# Design review: a nanobody against a Streptomyces RelE/ParE family toxin

The starting design is a 126-residue nanobody (VHH) that sits across the strands and neighbouring loops of a RelE/ParE family toxin from a Streptomyces type II toxin-antitoxin system.

Target sequence: MSRRRLQYAPPADQARDAMETALRTRFDAGMRRLADDPYGHGSAAIDKDRERREATVAGVVIRYYVSESVLTVTVVRIVYF

Starting design: QVQLVESGGGLVQPGGSLRLSCAASGFSLSSSNVVSMGWFRQAPGQGLEAVAAIAGVTGATYYADSVKGRFTISRDNSKNTLYLQMNSLRAEDTAVYYCAAAIIDEDDDDKLYLYWGQGTLVTVSS

The two are predicted to dock like this:
């Protein structure tokens, strides 16, 4: 199965850039694994839309889209406390 | 309008237990607009510390290392209430505890707002 590209919408990109270095390192490693299996366990569809998903990576809640036509995972929200 | 109201704080001896409640109004905990909810605390003279959180759709939970194994976050959607069960309490758990929610605006789904309760005091002392 082809690896999907990761991309971050501007608000998510800003939130990722604001992470402390140790957290961002763990987050980025987890996101690489998510991109390999974006429908895997620990991910759930939002409002029964298979392509709109929520998951948790390194303790950080994310919301993302999966596009099979362009083989991308686009992170649109990152929320951590 | 969104409101979060904490309750269940009080004075307890070390080793004791408390359950905090966070009653939500103005939104449903089950709404997909709720991205995350959590508990924070602030001890006297200290900064704000994240204690526990729960993801809005998946229900995945997260705990600070200092409370892992002792505290449990949960929610009851039928009562629109978030809980924090605190067991094996220690003096270092003394703090004001705040409930928080990260919610997508129903009128503008590009906006995410963080709402806070007013807090409930937990004192762990002999």
């Amino acid at each position: 199965m082809s690896r999907r590209r990761l991309q971050y919408a501007p608000p998510a990109d800003q939130a990722r850039d604001a992470m402390e270095t140790a957290l961002r390192t763990r987050f980025d490693a987890g996101m690489r694994r998510l991109a390999d299996d974006p429908y895997g366990h620990g991910s759930a569809a939002i409002d029964k839309d298979r392509e709109r998903r929520e998951a948790t990576v390194a303790g950080v809640v994310i919301r993302y889209y999966v596009s099979e036509s362009v083989l991308t995972v686009t992170v649109v929200r990152i929320v951590y406390f | 309008q969104v409101q979060l109201v904490e309750s269940g704080g009080g004075l307890v001896q070390p080793g004791g237990s408390l359950r905090l409640s966070c009653a939500a109004s103005g939104f449903s905990l089950s709404s997909s607009n709720v991205v995350s909810m959590g508990w924070f605390r602030q001890a006297p003279g200290q900064g704000l510390e994240a204690v526990a959180a729960i993801a809005g759709v998946t229900g995945a939970t997260y705990y600070a290392d200092s409370v892992k194994g002792r505290f449990t976050i949960s929610r009851d959607n039928s009562k629109n209430t978030l809980y924090l069960q605190m067991n094996s309490l220690r003096a270092e758990d003394t703090a004001v505890y705040y409930c928080a929610a990260a919610i997508i605006d129903e009128d503008d789904d590009d906006k995410l707002y963080l709402y806070w309760g007013q807090g409930t005091l937990v004192t762990v002392s002999s």

All structures and outcomes here are a model's predictions, untested by experiment. Numbering is sequential along each chain and follows no antibody scheme.

In CDR1, S32 hydrogen-bonds to target D47, both S32 and V34 make backbone hydrogen bonds to target R63, and V35 rests on target V79. In CDR2, A55 lies against target V61, while V57 and T58 make backbone hydrogen bonds to target E54. CDR3 reaches target R77 through backbone hydrogen bonds from D109 and D110. The binder's S36, F40, A50 and A53 gather around target F81.

Each trial modifies the baseline, meaning the best design so far.

## Trial 1: I104E

The CDR3 replacement I104E makes predicted binding stronger. Isoleucine only grazes target R63 and R77, whereas glutamate forms salt bridges with both and with target R52. A negative charge appears to suit this arginine cluster better than a hydrocarbon does. E104 enters the baseline.

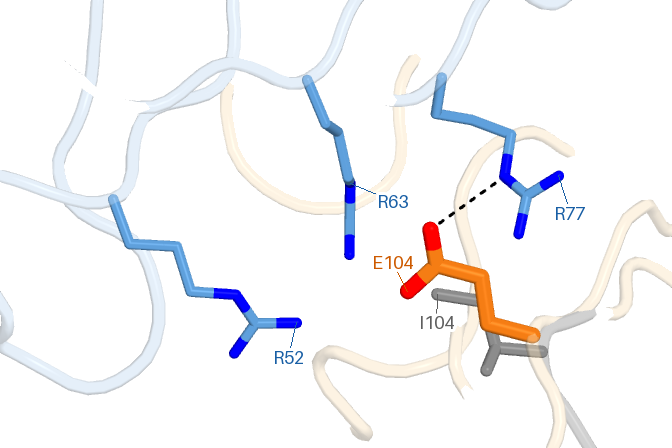
I104E beside target R52, R63 and R77, with the old side chain gray, the new one orange and target residues blue. Each close-up shows one of several predicted models, with close polar atoms joined by dashes; the discussion ignores those that don't recur across predictions.

## Trial 2: V34D

With V34D in CDR1, the design is a far poorer predicted binder. V34 makes a backbone hydrogen bond to target R63, but the variant cannot be placed reliably on the target. Aspartate may disturb the loop shape behind that bond, despite the positive charge nearby. V34 stays.

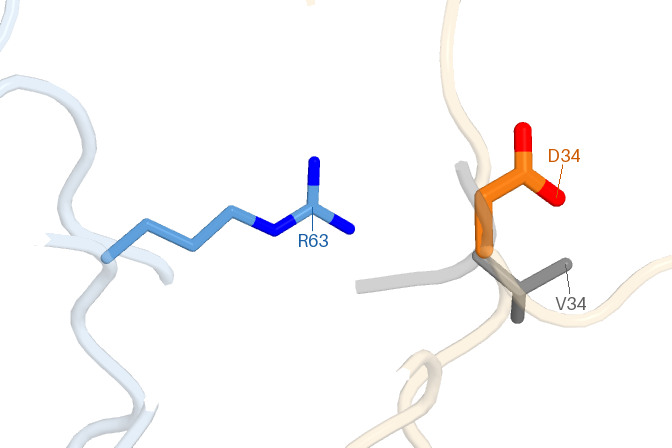
V34D beside target R63.

## Trial 3: S32K and E104D

Pairing S32K in CDR1 with E104D in CDR3 weakens predicted binding. K32 keeps the backbone bond to target R63 and touches target D47, but loses serine's hydrogen bond to it. D104 bridges only to target R77, probably because aspartate is too short to span the cluster. New packing between binder A102 and target V79 does not compensate. Either replacement could be responsible, and neither is kept.

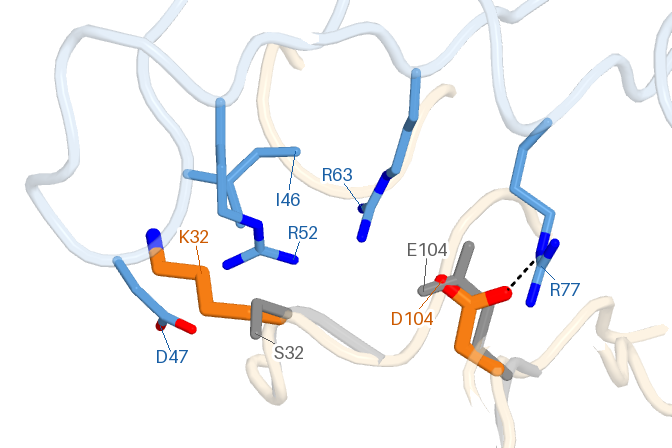
S32K and E104D with target I46, D47, R52, R63 and R77.

## Trial 4: E104Y

Predicted binding is much weaker after E104Y. The salt bridges give way to a glancing contact with target R77, and binder L112 also loses its packing against that arginine. A neutral ring seems a poor substitute for the charge, so E104 remains.

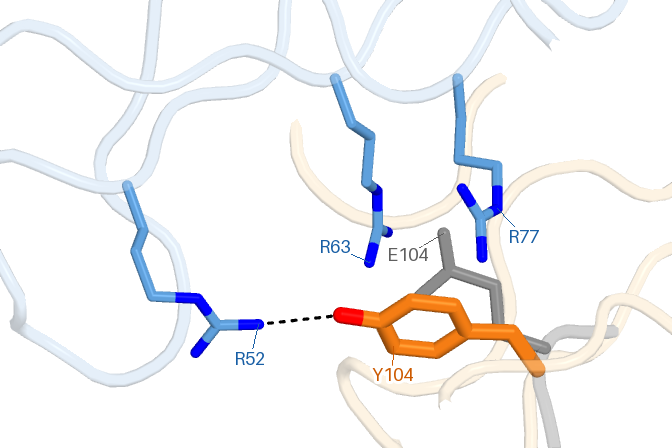
E104Y with target R52, R63 and R77.

## Trial 5: V35D

V35D, in CDR1, gives a far poorer predicted binder and is dropped. The baseline valine nestles against target R63, R77 and V79, while the variant has no dependable placement. The cost of burying a carboxylate beside V79 may outweigh any attraction to the arginines.

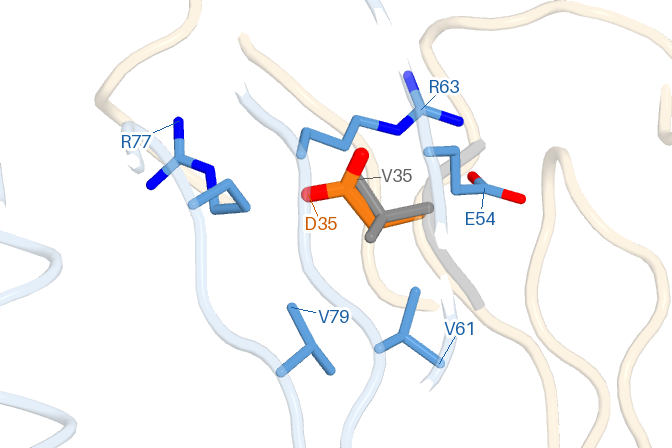
V35D laid onto the earlier design's pose, with target E54, V61, R63, R77 and V79.

## Trial 6: A55K

The CDR2 replacement A55K sharply weakens predicted binding. Alanine's methyl group sits against target V61, and with lysine the binder's position becomes uncertain. A long, charged side chain probably does not fit here, and the baseline keeps A55.

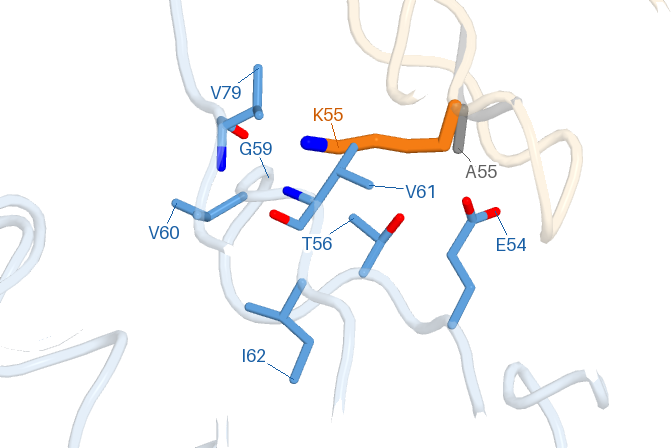
A55K laid onto the earlier design's pose, near target E54, T56 and V61.

## Trial 7: Y62N and K111S

Together, Y62N in CDR2 and K111S in CDR3 make a better predicted binder. Y62 has no consistent target contact, while N62 brushes target G59. Position 111 only skims target R77 before and after, and binder V57 gains packing against target I46. Removing a lysine near R77 may ease charge repulsion, but the trial cannot apportion credit. Both replacements join the baseline.

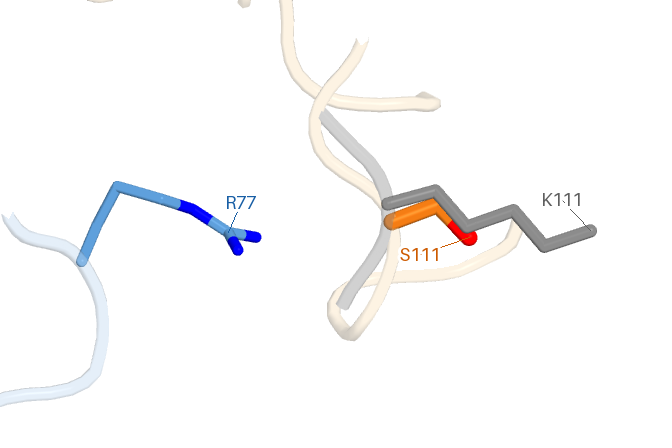
K111S beside target R77.

## Trial 8: V57I

V57I in CDR2 leaves predicted binding about the same. Like valine, isoleucine lies against target I46 and E54 and makes the backbone bond to E54. The extra carbon adds no evident interaction, and V57 stays.

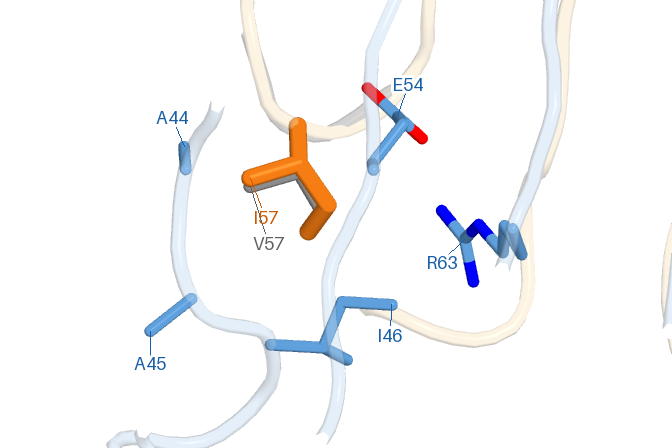
V57I with target A44, A45, I46, E54 and R63.

## Trial 9: N62E

Predicted binding is essentially unchanged by N62E. Glutamate settles against target T56 and G59, where asparagine only brushes G59. Neither offers a positive charge, which may be why the closer contact brings no benefit. The baseline retains N62.

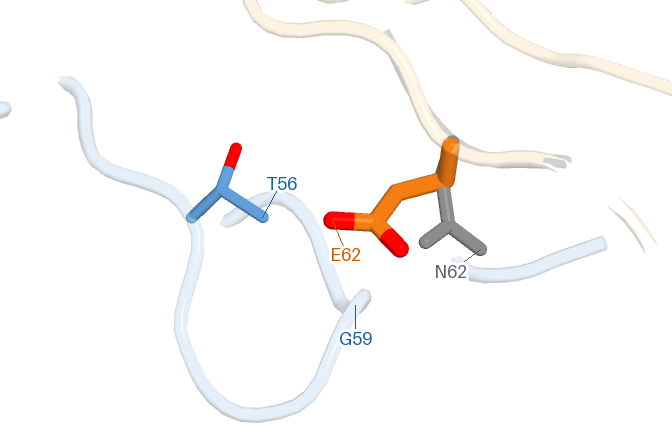
N62E beside target T56 and G59.

## Trial 10: V35Y and E104Q

Combining V35Y with E104Q yields a much poorer predicted binder. Y35 still contacts target R63, R77 and V79, but Q104 loses the salt bridges and finds no lasting contact. Binder V57 also parts from target I46. Glutamine is about the size of glutamate, so lost charge is a plausible cause, though tyrosine's bulk may contribute. Both are discarded.

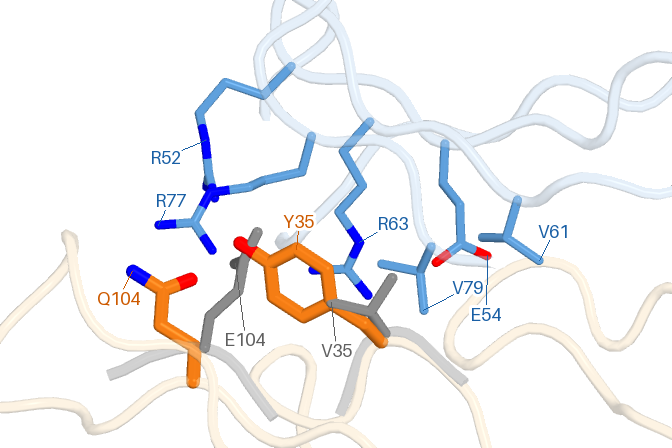
V35Y and E104Q near target R52, R63, R77 and V79.

## Trial 11: G56Y and T58Y

Predicted binding becomes far weaker with G56Y and T58Y in CDR2. In the baseline, G56 lightly touches target E54 and R63, and T58 lies against E54 and makes a backbone bond to it. The variant finds no reliable binding position. The rings may crowd the interface, or the loop may need glycine's flexibility. Neither is carried forward.

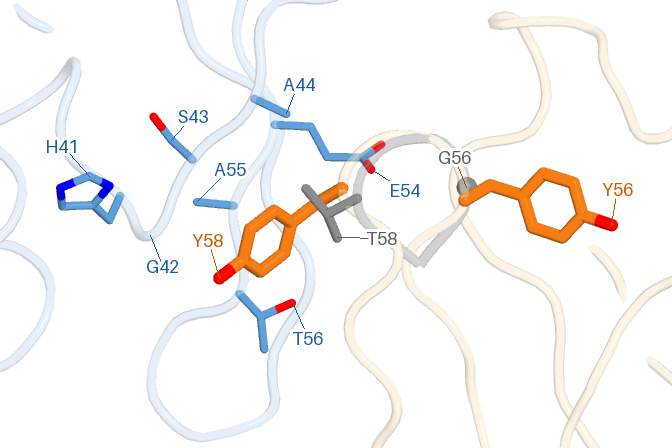
G56Y and T58Y near target G42, A44, E54 and T56.

## Trial 12: A53W and L112E

A53W in CDR2 and L112E in CDR3 produce a comparable predicted binder. W53 preserves the contact with target F81 and adds a hydrogen bond to the backbone of target G59. E112 stays against target R77 and adds a salt bridge to it, while binder V57 loses contact with target I46. Gains and losses may cancel, though the contacts do not settle this. The baseline is unchanged.

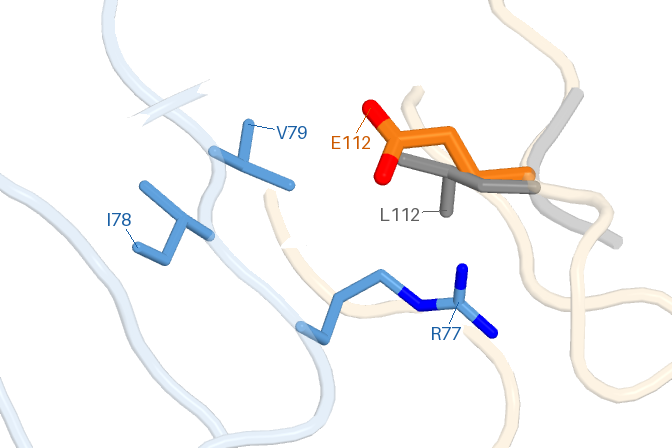
L112E with target R77, I78 and V79.

## Trial 13: V57A

Predicted binding is weaker with V57A. Alanine keeps the packing and backbone bond at target E54 but no longer reaches target I46, and binder V35 loses contact with target R77. Since valine and isoleucine perform alike, the position seems to prefer a larger, branched side chain. V57 is retained.

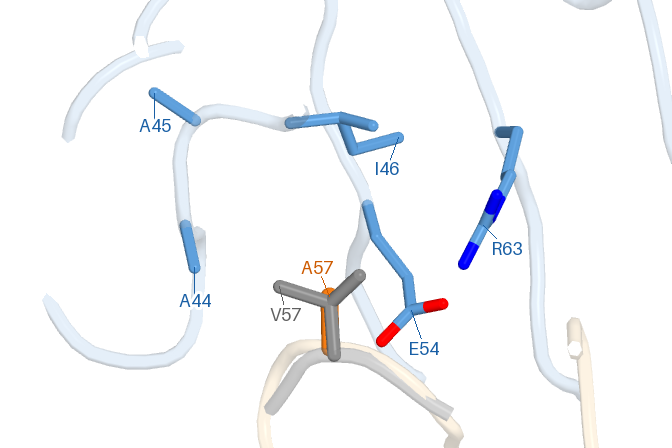
V57A with target A44, A45, I46, E54 and R63.

## Trial 14: A55H

A55H makes the design a far poorer predicted binder. Alanine's fit against target V61 gives way to an uncertain placement of the whole binder. Histidine and lysine differ in shape and usual charge but fare alike, which suggests that space is the limit. A55 stays.

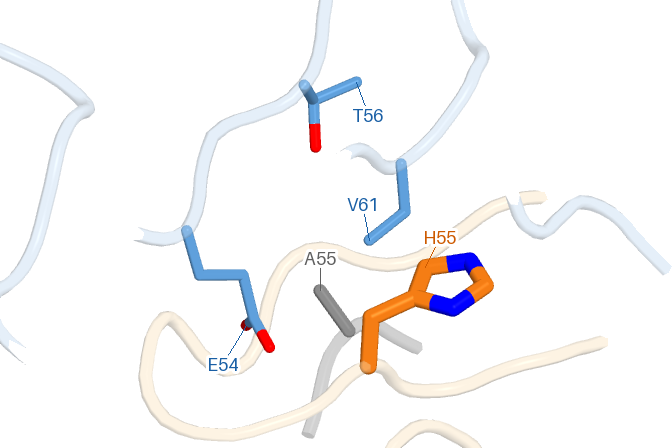
A55H with target E54, T56 and V61.

## Trial 15: L112W

After L112W in CDR3, predicted binding is much weaker. Tryptophan extends leucine's contact with target R77 to target V79, but binder E104 loses its salt bridge to target R52, and binder V57 separates from target I46. The ring may gain local contact by shifting the wider interface. The baseline keeps L112.

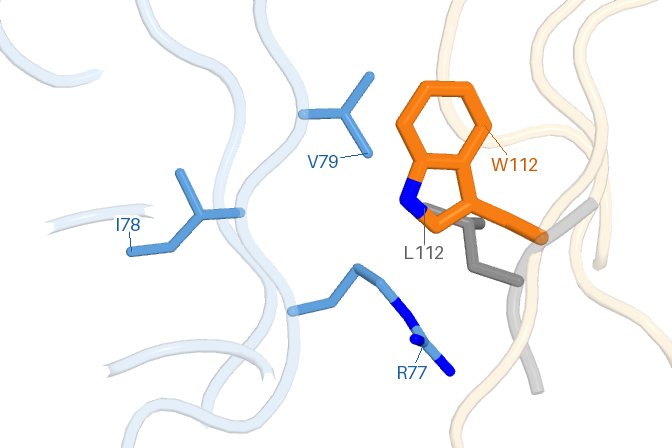
L112W with target R77, I78 and V79.

## Trial 16: S36A

The CDR1 replacement S36A strengthens predicted binding and is kept. Serine rests against target F81, whereas alanine only grazes target V79 and F81, and binder V35 loses its packing on target R77. These contacts do not explain the gain. One possibility is that removing a hydroxyl suits the nonpolar surroundings.

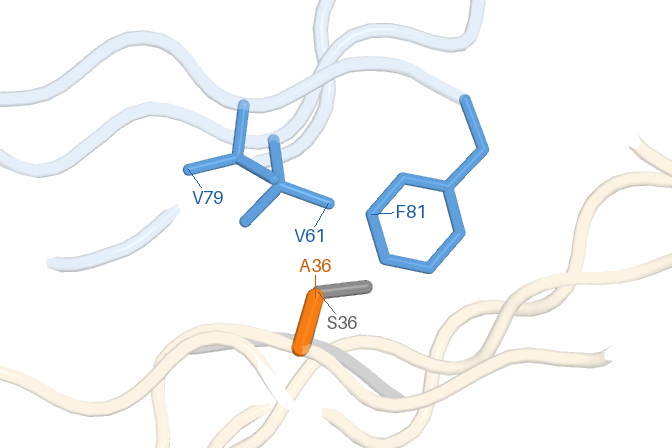
S36A with target V61, V79 and F81.

## The final design: S36A, Y62N, I104E and K111S

The best design overall carries S36A, Y62N, I104E and K111S. It is a far better predicted binder than the starting design, although its interface is modelled with only moderate confidence.

Final design: QVQLVESGGGLVQPGGSLRLSCAASGFSLSSSNVVAMGWFRQAPGQGLEAVAAIAGVTGATNYADSVKGRFTISRDNSKNTLYLQMNSLRAEDTAVYYCAAAIEDEDDDDSLYLYWGQGTLVTVSS

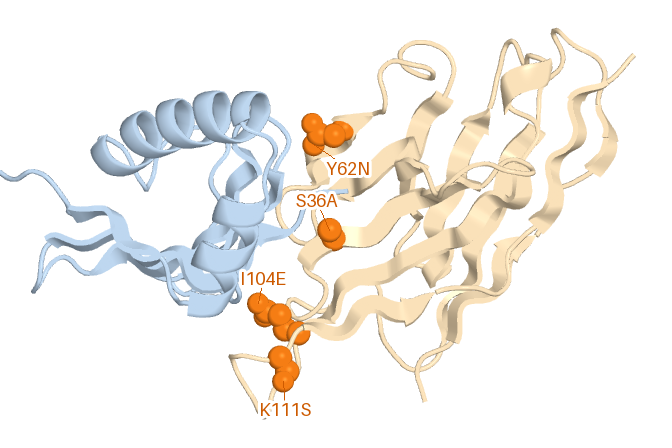
The whole final complex, with the target pale blue, the binder pale orange and side chains that differ from the start as orange spheres.

## What this target wants from a binder

The predictions favor glutamate at binder position 104, where its charge and reach appear to match target R52, R63 and R77. They do not favor acid everywhere near those arginines: aspartate at 34 or 35 greatly weakens predicted binding.

Elsewhere they favor compact nonpolar side chains: valine at 35 against target V79, alanine at 36, alanine at 55 against target V61, and valine or isoleucine at 57 beside target E54. The final interface also has binder F40, A50 and A53 around target F81, a hydrogen bond from binder S32 to target D47, and backbone bonds from CDR1, CDR2 and CDR3 to target R63, E54 and R77 respectively. Binder N62 and S111 are supported as a pair, with glutamate also tolerated at 62.

The predictions argue against bulky residues at 55, tyrosines at 56 and 58 together, tryptophan at 112 and alanine at 57. They favor preserving the existing fit and the E104 salt bridges over simply adding contact.